# Fitting a minibinder to an actinomycete transposase

The target is a transposase family protein from Actinomycetes, possibly a single domain of it.

Target sequence: MRRNESQAVAGELFGCSQSTVSRVTRRLRPLLRQATAEFAGEIRGQAKRSAVIVDGFLAPTGERTGVAGMFSGKRRQVGFNIQAVADLTGRLVDTGLPVPGARHDSKALAESGIADRWASHLRPGGPGMLADLGYLGTAAITGVRKPPGRQLTDVHRACNTAINRLRAAVERCISHLTSWKVLDTGWRGRLNDFPEVLRTVTGLEIYRTWG

The site combines a helical face of the target, bearing Val155, Cys159, Ala162, Ile163 and Leu166, with loops that supply Leu88, Leu130, Ile141, Val144 and Arg145.

The binder begins as this 71-residue helical design: MYEEKLREIVKELSESGGKLSPELFERLKKKVEEYQRDVREDPDFDPAALQLGRALMLLIRVYYELSEEER

The predicted pose of the binder on its target:
């Protein structure tokens, strides 16, 4: 019942409006919510055996009077910075707590709780967490930035190309996440309610791709 | 110096076409570990060299895992 019912709910929510997702989130039975969270935890545990990819995206919220730091200069929108973790095939394995949209990915990695939860992948000798150059200064594995006033060597370019091929899978993960209307068109509910909505969508998306 | 070791690793990995036998995997792993050691022991090391060492180790592990699945 748990996995089959969660897959049916994910199918109903894929492409649904924000108000529909909010209503479903409030009305999900406690047992169904627990089962999706338990499955997501199992998938995250399995994924820890291999390298993963992290990237961020913006979940729009619209303008919120009196709330600082929500505008993302990079994405030119008001919202939350969401840190998403995928396996090497592009399947979602985790999301972090929402972070104000103005936060750079390197800071959002820690503030979202992803760095703590995936500490094994950020330690030397661990399986590794791949990220783009926006994560320089973290322990994530990135390519090499072009030195000031010089070109990358052919070897550095070849390494960057290989890294970027592995990372490309995360774009599939983010594309699937942003196909959920609540993450694409804008969250119009209370900001305090969004973390639970994100956890629900995360769990349902994991069921959709792993279940 | 350790740039030449990096070139050797990238060349062997490229020539493999991403297909790593157990023997090639162990050889590349050893070369990457030697590269990483050389970088750590260089008092003027470039931080980018450390990141490349970590990235190369991950690349050879991933390619080896994929090669095992095909066998």
């Amino acid at each position: 019942m748990r996995r089959n019912e969660s897959q049916a709910v994910a199918g109903e929510l894929f492409g649904c409006s924000q108000s529909t997702v909010s209503r479903v989130t409030r009305r999900l039975r406690p047992l169904l919510r627990q089962a999706t969270a338990e499955f997501a935890g199992e998938i995250r545990g399995q994924a820890k055996r291999s390298a993963v990819i992290v990237d961020g995206f913006l979940a729009p919220t619209g303008e919120r009077t009196g709330v600082a730091g929500m505008f993302s200069g990079k994405r030119r929108q008001v919202g939350f910075n969401i840190q998403a973790v995928a396996d090497l095939t592009g399947r979602l394995v985790d999301t972090g707590l929402p972070v104000p949209g103005a936060r750079h990915d390197s800071k959002a990695l820690a503030e979202s709780g992803i760095a703590d939860r995936w500490a094994s992948h950020l330690r030397p000798g661990g399986p590794g967490m791949l990220a783009d150059l926006g994560y320089l200064g973290t322990a994530a594995i990135t390519g090499v930035r072009k030195p000031p006033g010089r070109q990358l060597t052919d070897v550095h370019r070849a390494c960057n190309t290989a890294i970027n091929r592995l990372r490309a899978a995360v774009e599939r993960c983010i594309s699937h996440l942003t196909s959920w209307k609540v993450l694409d068109t804008g969250w119009r509910g209370r900001l305090n309610d969004f973390p639970e909505v994100l956890r629900t969508v995360t769990g349902l998306e994991i069921y959709r791709t792993w279940g | 110096m350790y740039e030449e070791k990096l070139r050797e690793i990238v060349k062997e990995l490229s020539e493999s076409g991403g297909k790593l036998s157990p023997e090639l995997f162990e050889r590349l792993k050893k070369k990457v570990e030697e590269y990483q050691r050389d970088v750590r022991e260089d008092p003027d090391f470039d931080p980018a060299a450390l990141q490349l060492g970590r990235a190369l180790m991950l690349l050879i592990r991933v390619y080896y895992e994929l090669s095992e699945e095909e066998r």

All structures and binding effects here are model predictions, and experiments might show something different. Each mutant is made from, and compared with, the best design so far.

## Mutant 1

What does Q51E/L52Y/R54Y/L59V do in the binder's third helix?

It ranks lower than the start. Neither design has a reliable placement on the target, so contacts cannot explain why.

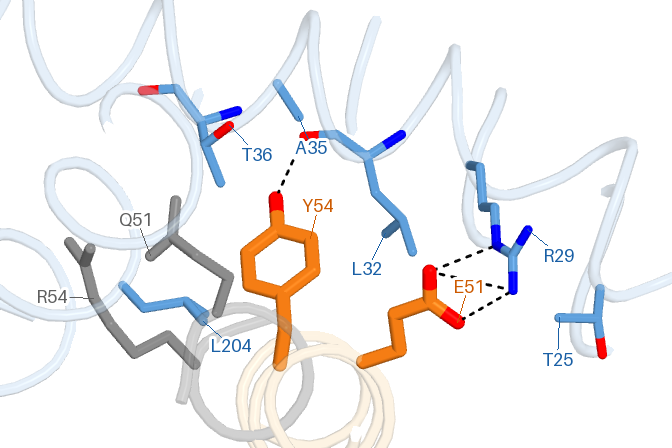
R54Y and Q51E near target Arg29, Leu32 and Leu204, with the old binder laid onto the new pose (old side chains gray, new orange, target blue). Here and below, any dashes link polar atoms that lie close in one sampled model; the text follows the consensus of the predictions, so the two can differ.

## Mutant 2

How does R54F fare alone in that helix?

The predicted effect is negative. An aromatic ring replaces a positive charge, and the binder's position stays uncertain.

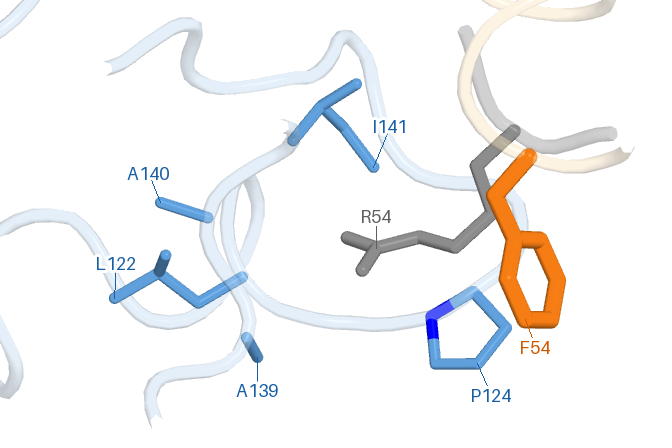
R54F near target Leu122, Pro124 and Ile141.

## Mutant 3

What about reversing the charge with R54E?

This too is inferior by the score. No trustworthy pose emerges to explain it, and the binder retains Arg54.

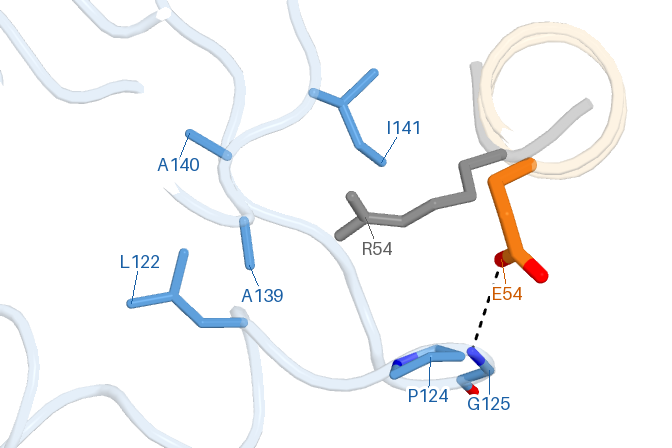
R54E near target Pro124, Ala140 and Ile141.

## Mutant 4

What follows from A48Q, early in helix 3?

It ranks higher and is kept. The binder now adopts a credible pose, in which Gln48 rests on target Val144 and hydrogen-bonds to the backbone of Arg145. Alanine's side chain cannot make that bond, so the amide may help anchor the helix to this loop.

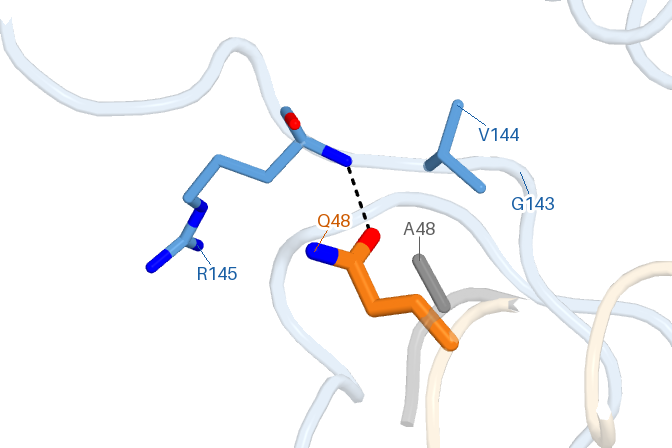
A48Q beside target Gly143, Val144 and Arg145.

## Mutant 5

How does L58F, midway along helix 3, compare?

It is predicted to be beneficial and carries forward. Phe58 preserves leucine's contacts with target Ala51, Leu130 and Ile141 and adds Gly128. The broad ring probably covers this nonpolar patch more fully, although binder Leu59 loses touch with target Leu166.

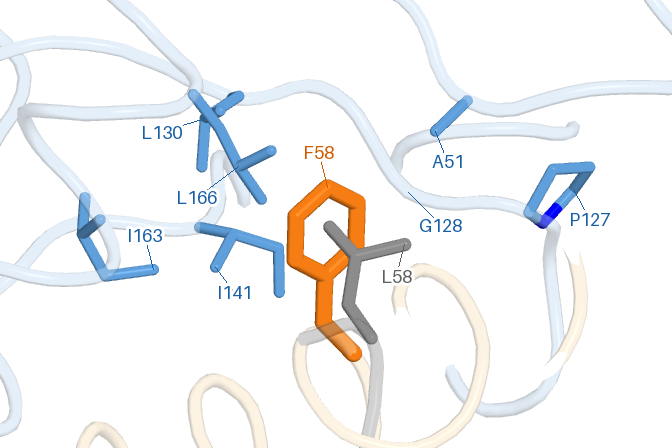
L58F among target Ala51, Gly128, Leu130 and Ile141.

## Mutant 6

What happens with L6K/A55S, in helices 1 and 3?

The pair ranks lower. Lys6 meets target Val155 as leucine does, while Ser55, like alanine, only grazes target Ile141, Cys159 and Ile163. Polar groups may be costly beside these nonpolar residues, but neither change is tested alone.

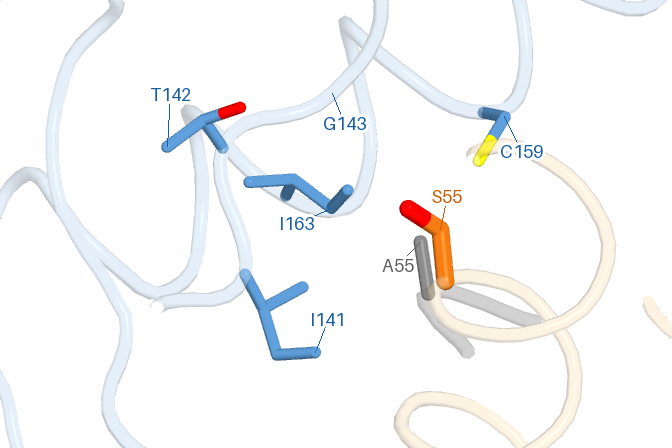
A55S near target Ile141, Cys159 and Ile163.

## Mutant 7

Where does Q48L, in helix 3, rank?

It falls below the best design so far. Leu48 touches target Val144, Pro147 and His156 but cannot bond to the Arg145 backbone. Binder Gln51 also loses its hydrogen bond to target Thr142. The new packing apparently fails to repay the polar losses.

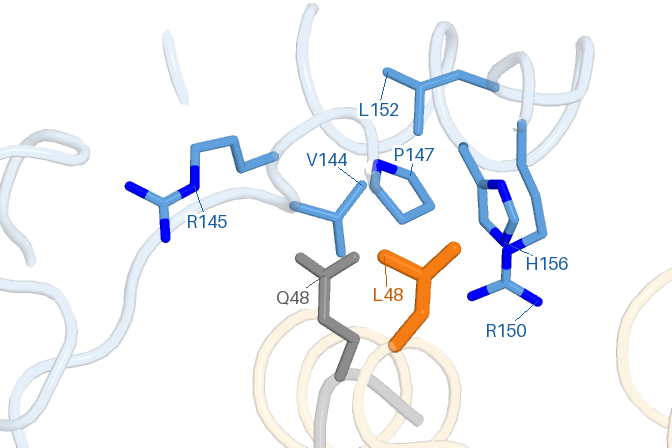
Q48L beside target Val144, Arg145, Pro147 and His156.

## Mutant 8

What is the effect of R7M in helix 1?

It is predicted to be deleterious. Both side chains lie against target Val155, so the contacts leave the decline unexplained.

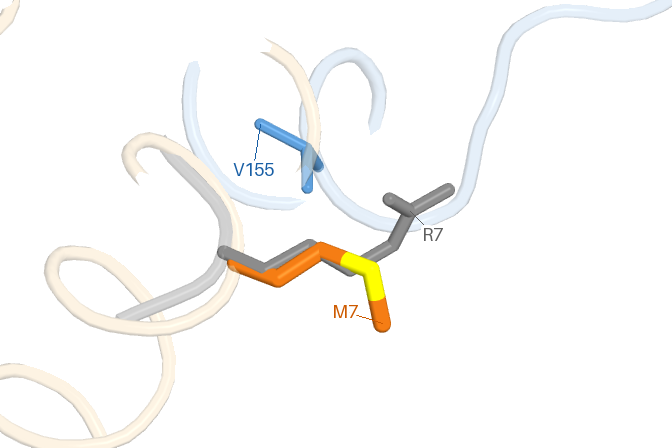
R7M beside target Val155.

## Mutant 9

How does adding a hydroxyl through F58Y affect the design?

The mutant is far inferior by the score. Tyr58 hydrogen-bonds to the backbone of target Gly126 and reaches Pro127, but leaves Ala51 and Leu130. Satisfying the hydroxyl seems to draw the ring out of its hydrophobic seat.

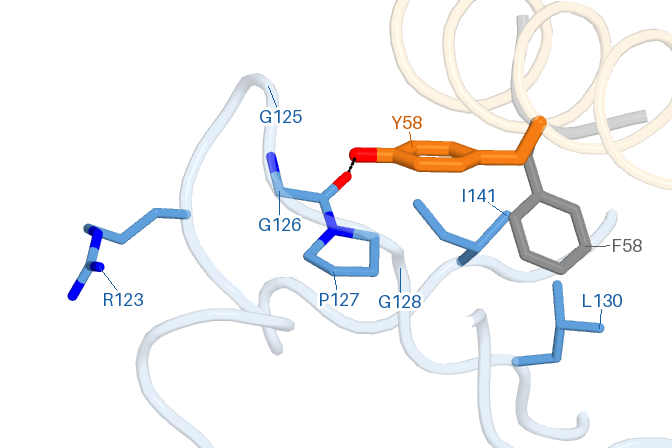
F58Y near target Gly126, Pro127, Leu130 and Ile141.

## Mutant 10

What comes of R7A/Q48W, in helices 1 and 3?

The predicted effect is negative. Ala7 retains little of arginine's contact with target Val155. Trp48 spreads over target Val144, Pro147, Leu152 and His156 but gives up the bond to Arg145. Either loss could be responsible.

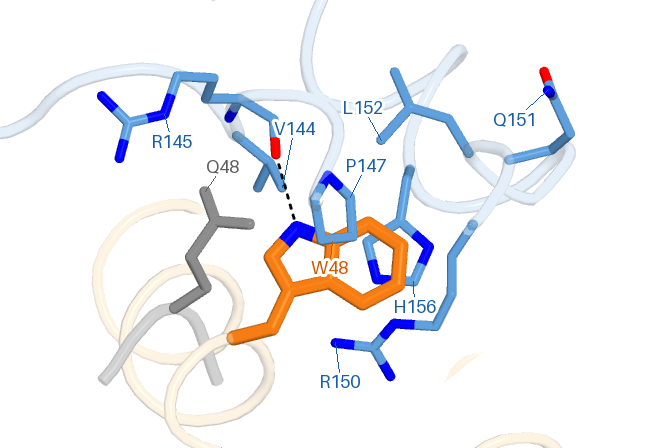
Q48W among target Val144, Pro147, Leu152 and His156.

## Mutant 11

Does G18M, in the loop after helix 1, matter?

It ranks higher and is retained. Glycine has no lasting target contact, whereas Met18 brushes target Ala162, and binder Tyr63 gains contact with target Leu166. These additions may extend the nonpolar interface, though replacing glycine could also stiffen the loop.

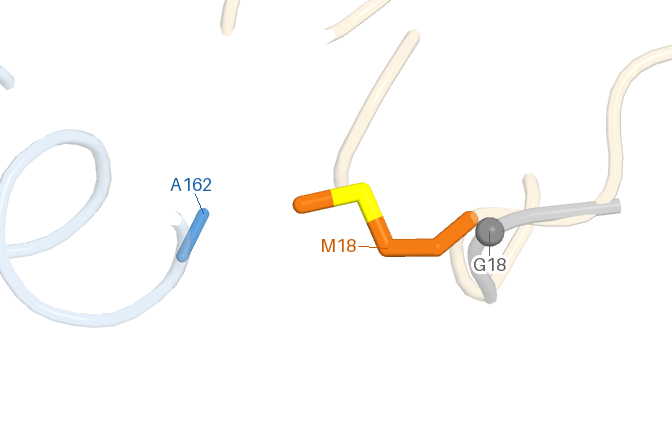
G18M near target Ala162.

## Mutant 12

How does Q48L fare with Met18 in place?

Again it is inferior by the score. Leu48 stays on target Val144 but lacks the bond to the Arg145 backbone. That loss is common to both leucine mutants, which strengthens the case for glutamine's amide.

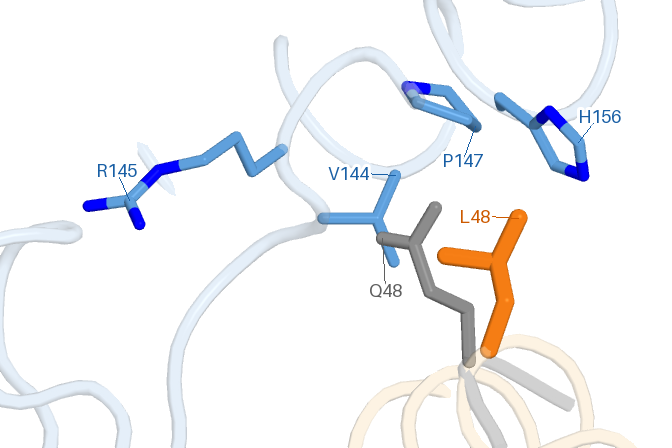
Q48L near target Val144 and Arg145.

## Mutant 13

What does R7K/V10D/Q48M/L59I do across helices 1 and 3?

The combination is predicted to be deleterious. Lys7 skims target Val155 as arginine does, while Asp10 puts a charge against it in place of valine. Met48 adds target Pro147 and His156 but forfeits the Arg145 bond, and Ile59 adds target Cys159. The charge and the missing bond are plausible costs that this mutant cannot separate.

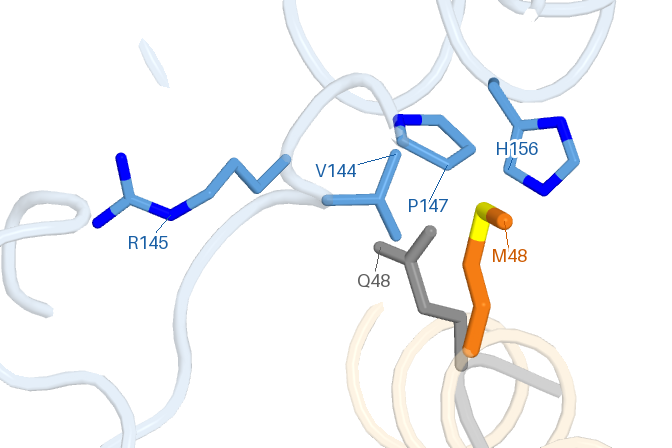
Q48M beside target Val144, Arg145, Pro147 and His156.

## Mutant 14

What if F58M exchanges the ring for a flexible chain?

It ranks far lower. Met58 contacts target Ala51, Leu130 and Ile141 but, like leucine, misses Gly128. Binder Gln51 also switches its hydrogen bond from target Thr142 to the Ala140 backbone. Position 58 appears to need a flat shape as well as hydrophobicity.

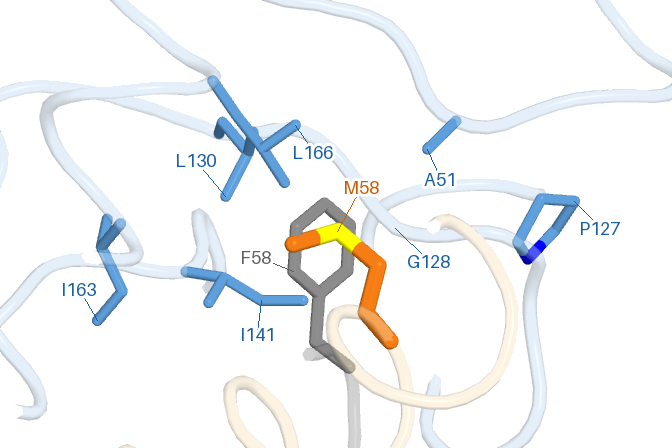
F58M among target Ala51, Gly128, Leu130 and Ile141.

## Mutant 15

How does the conservative helix 1 change L6M compare?

Its predicted effect is negative. Met6 keeps leucine's contact with target Val155 and adds His156, so the contacts offer no clear cause.

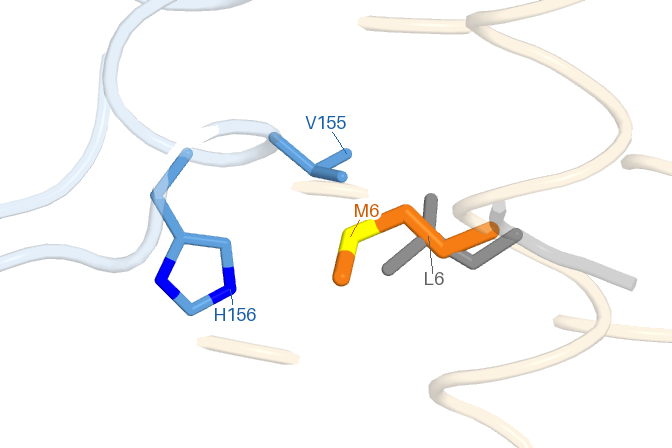
L6M beside target Val155 and His156.

## Mutant 16

What results from L52A/M57R/Y64F/E70A, all in helix 3?

The set is superior by the score, and all four changes carry forward. Leu52 lies against target Val144 and Cys159, whereas Ala52 only skims Val144 and His156. The other three positions make no persistent target contact before or after.

Binder Gln48 now reaches target Pro147 and His156, and binder Gln51 trades its bond to target Thr142 for contact with Val144. A smaller residue 52 may let these neighbors settle closer, but its contribution is not isolated.

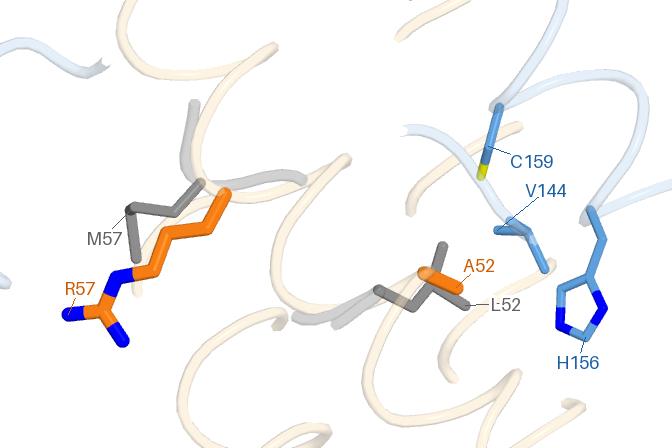
L52A and M57R, with target Val144, His156 and Cys159.

## Mutant 17

How does S14Q/V62A, in helices 1 and 3, fare?

The predicted effect is positive, and both changes stay. Unlike serine, Gln14 lightly touches target Ala158. Position 62 moves from target Leu166 to Leu88, while binder Phe58 and Leu59 take up contact with Leu166. Binder Arg61 shifts its hydrogen bond from the backbone of target Gly126 to that of Arg49. The smaller alanine may permit this repacking, although Gln14 could share the credit.

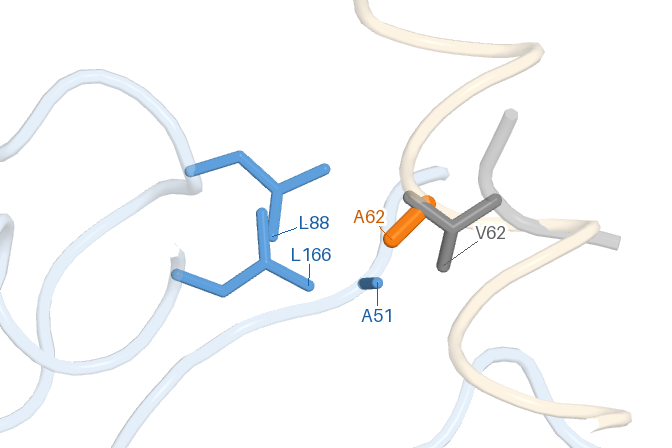
V62A near target Ala51, Leu88 and Leu166.

## Mutant 18

What does L24Q do in helix 2?

It is predicted to be about neutral and is not adopted. Neither side chain steadily contacts the target, which probably explains the indifference, despite a few contact shifts elsewhere.

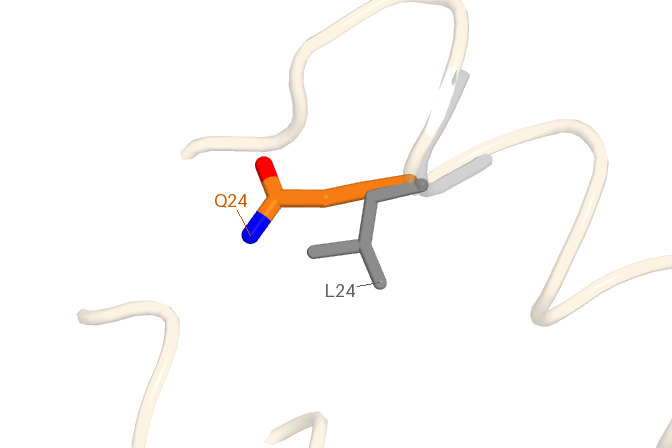
L24Q, with no target residue close enough to draw.

## What the target wants

The best design overall carries S14Q/G18M/A48Q/L52A/M57R/L58F/V62A/Y64F/E70A. It ranks far higher than the start and has a confidently predicted interface.

Final sequence: MYEEKLREIVKELQESGMKLSPELFERLKKKVEEYQRDVREDPDFDPQALQAGRALRFLIRAYFELSEEAR

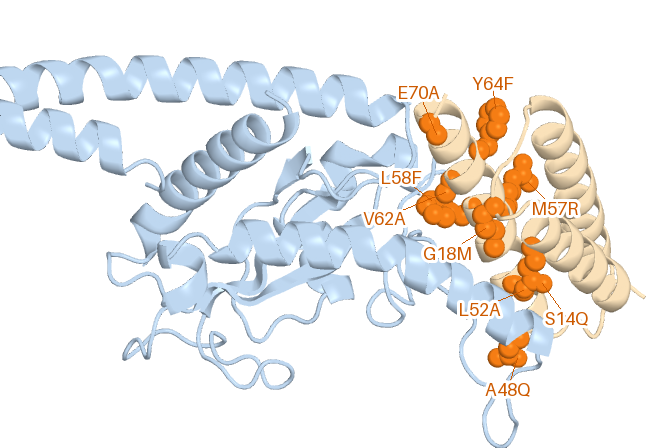
The final complex, with the target pale blue, the binder pale orange and side chains that differ from the start as orange spheres.

The predictions favor an interface built on binder helix 3, with the clearest preferences at two positions. Glutamine at 48 bonds to the backbone of target Arg145, and phenylalanine at 58 covers the patch around target Ala51, Gly128, Leu130 and Ile141. Binder Ala55, Leu59, Tyr63 and Leu66 extend the packing across target Ile163, Leu166 and Leu88, while binder Gln51, Arg61 and Glu65 hydrogen-bond to the target's backbone.

In helix 1, the predictions favor retaining Leu6, Arg7 and Val10 around target Val155, with Arg7 forming a salt bridge to target Asp154. Methionine is preferred to glycine at binder position 18. Alanines at 52 and 62 look suitable, though their support, like that for Val10, comes only from combined changes.

The predictions argue against trading the amide at 48 for hydrophobic bulk and, most strongly, against tyrosine or methionine at 58.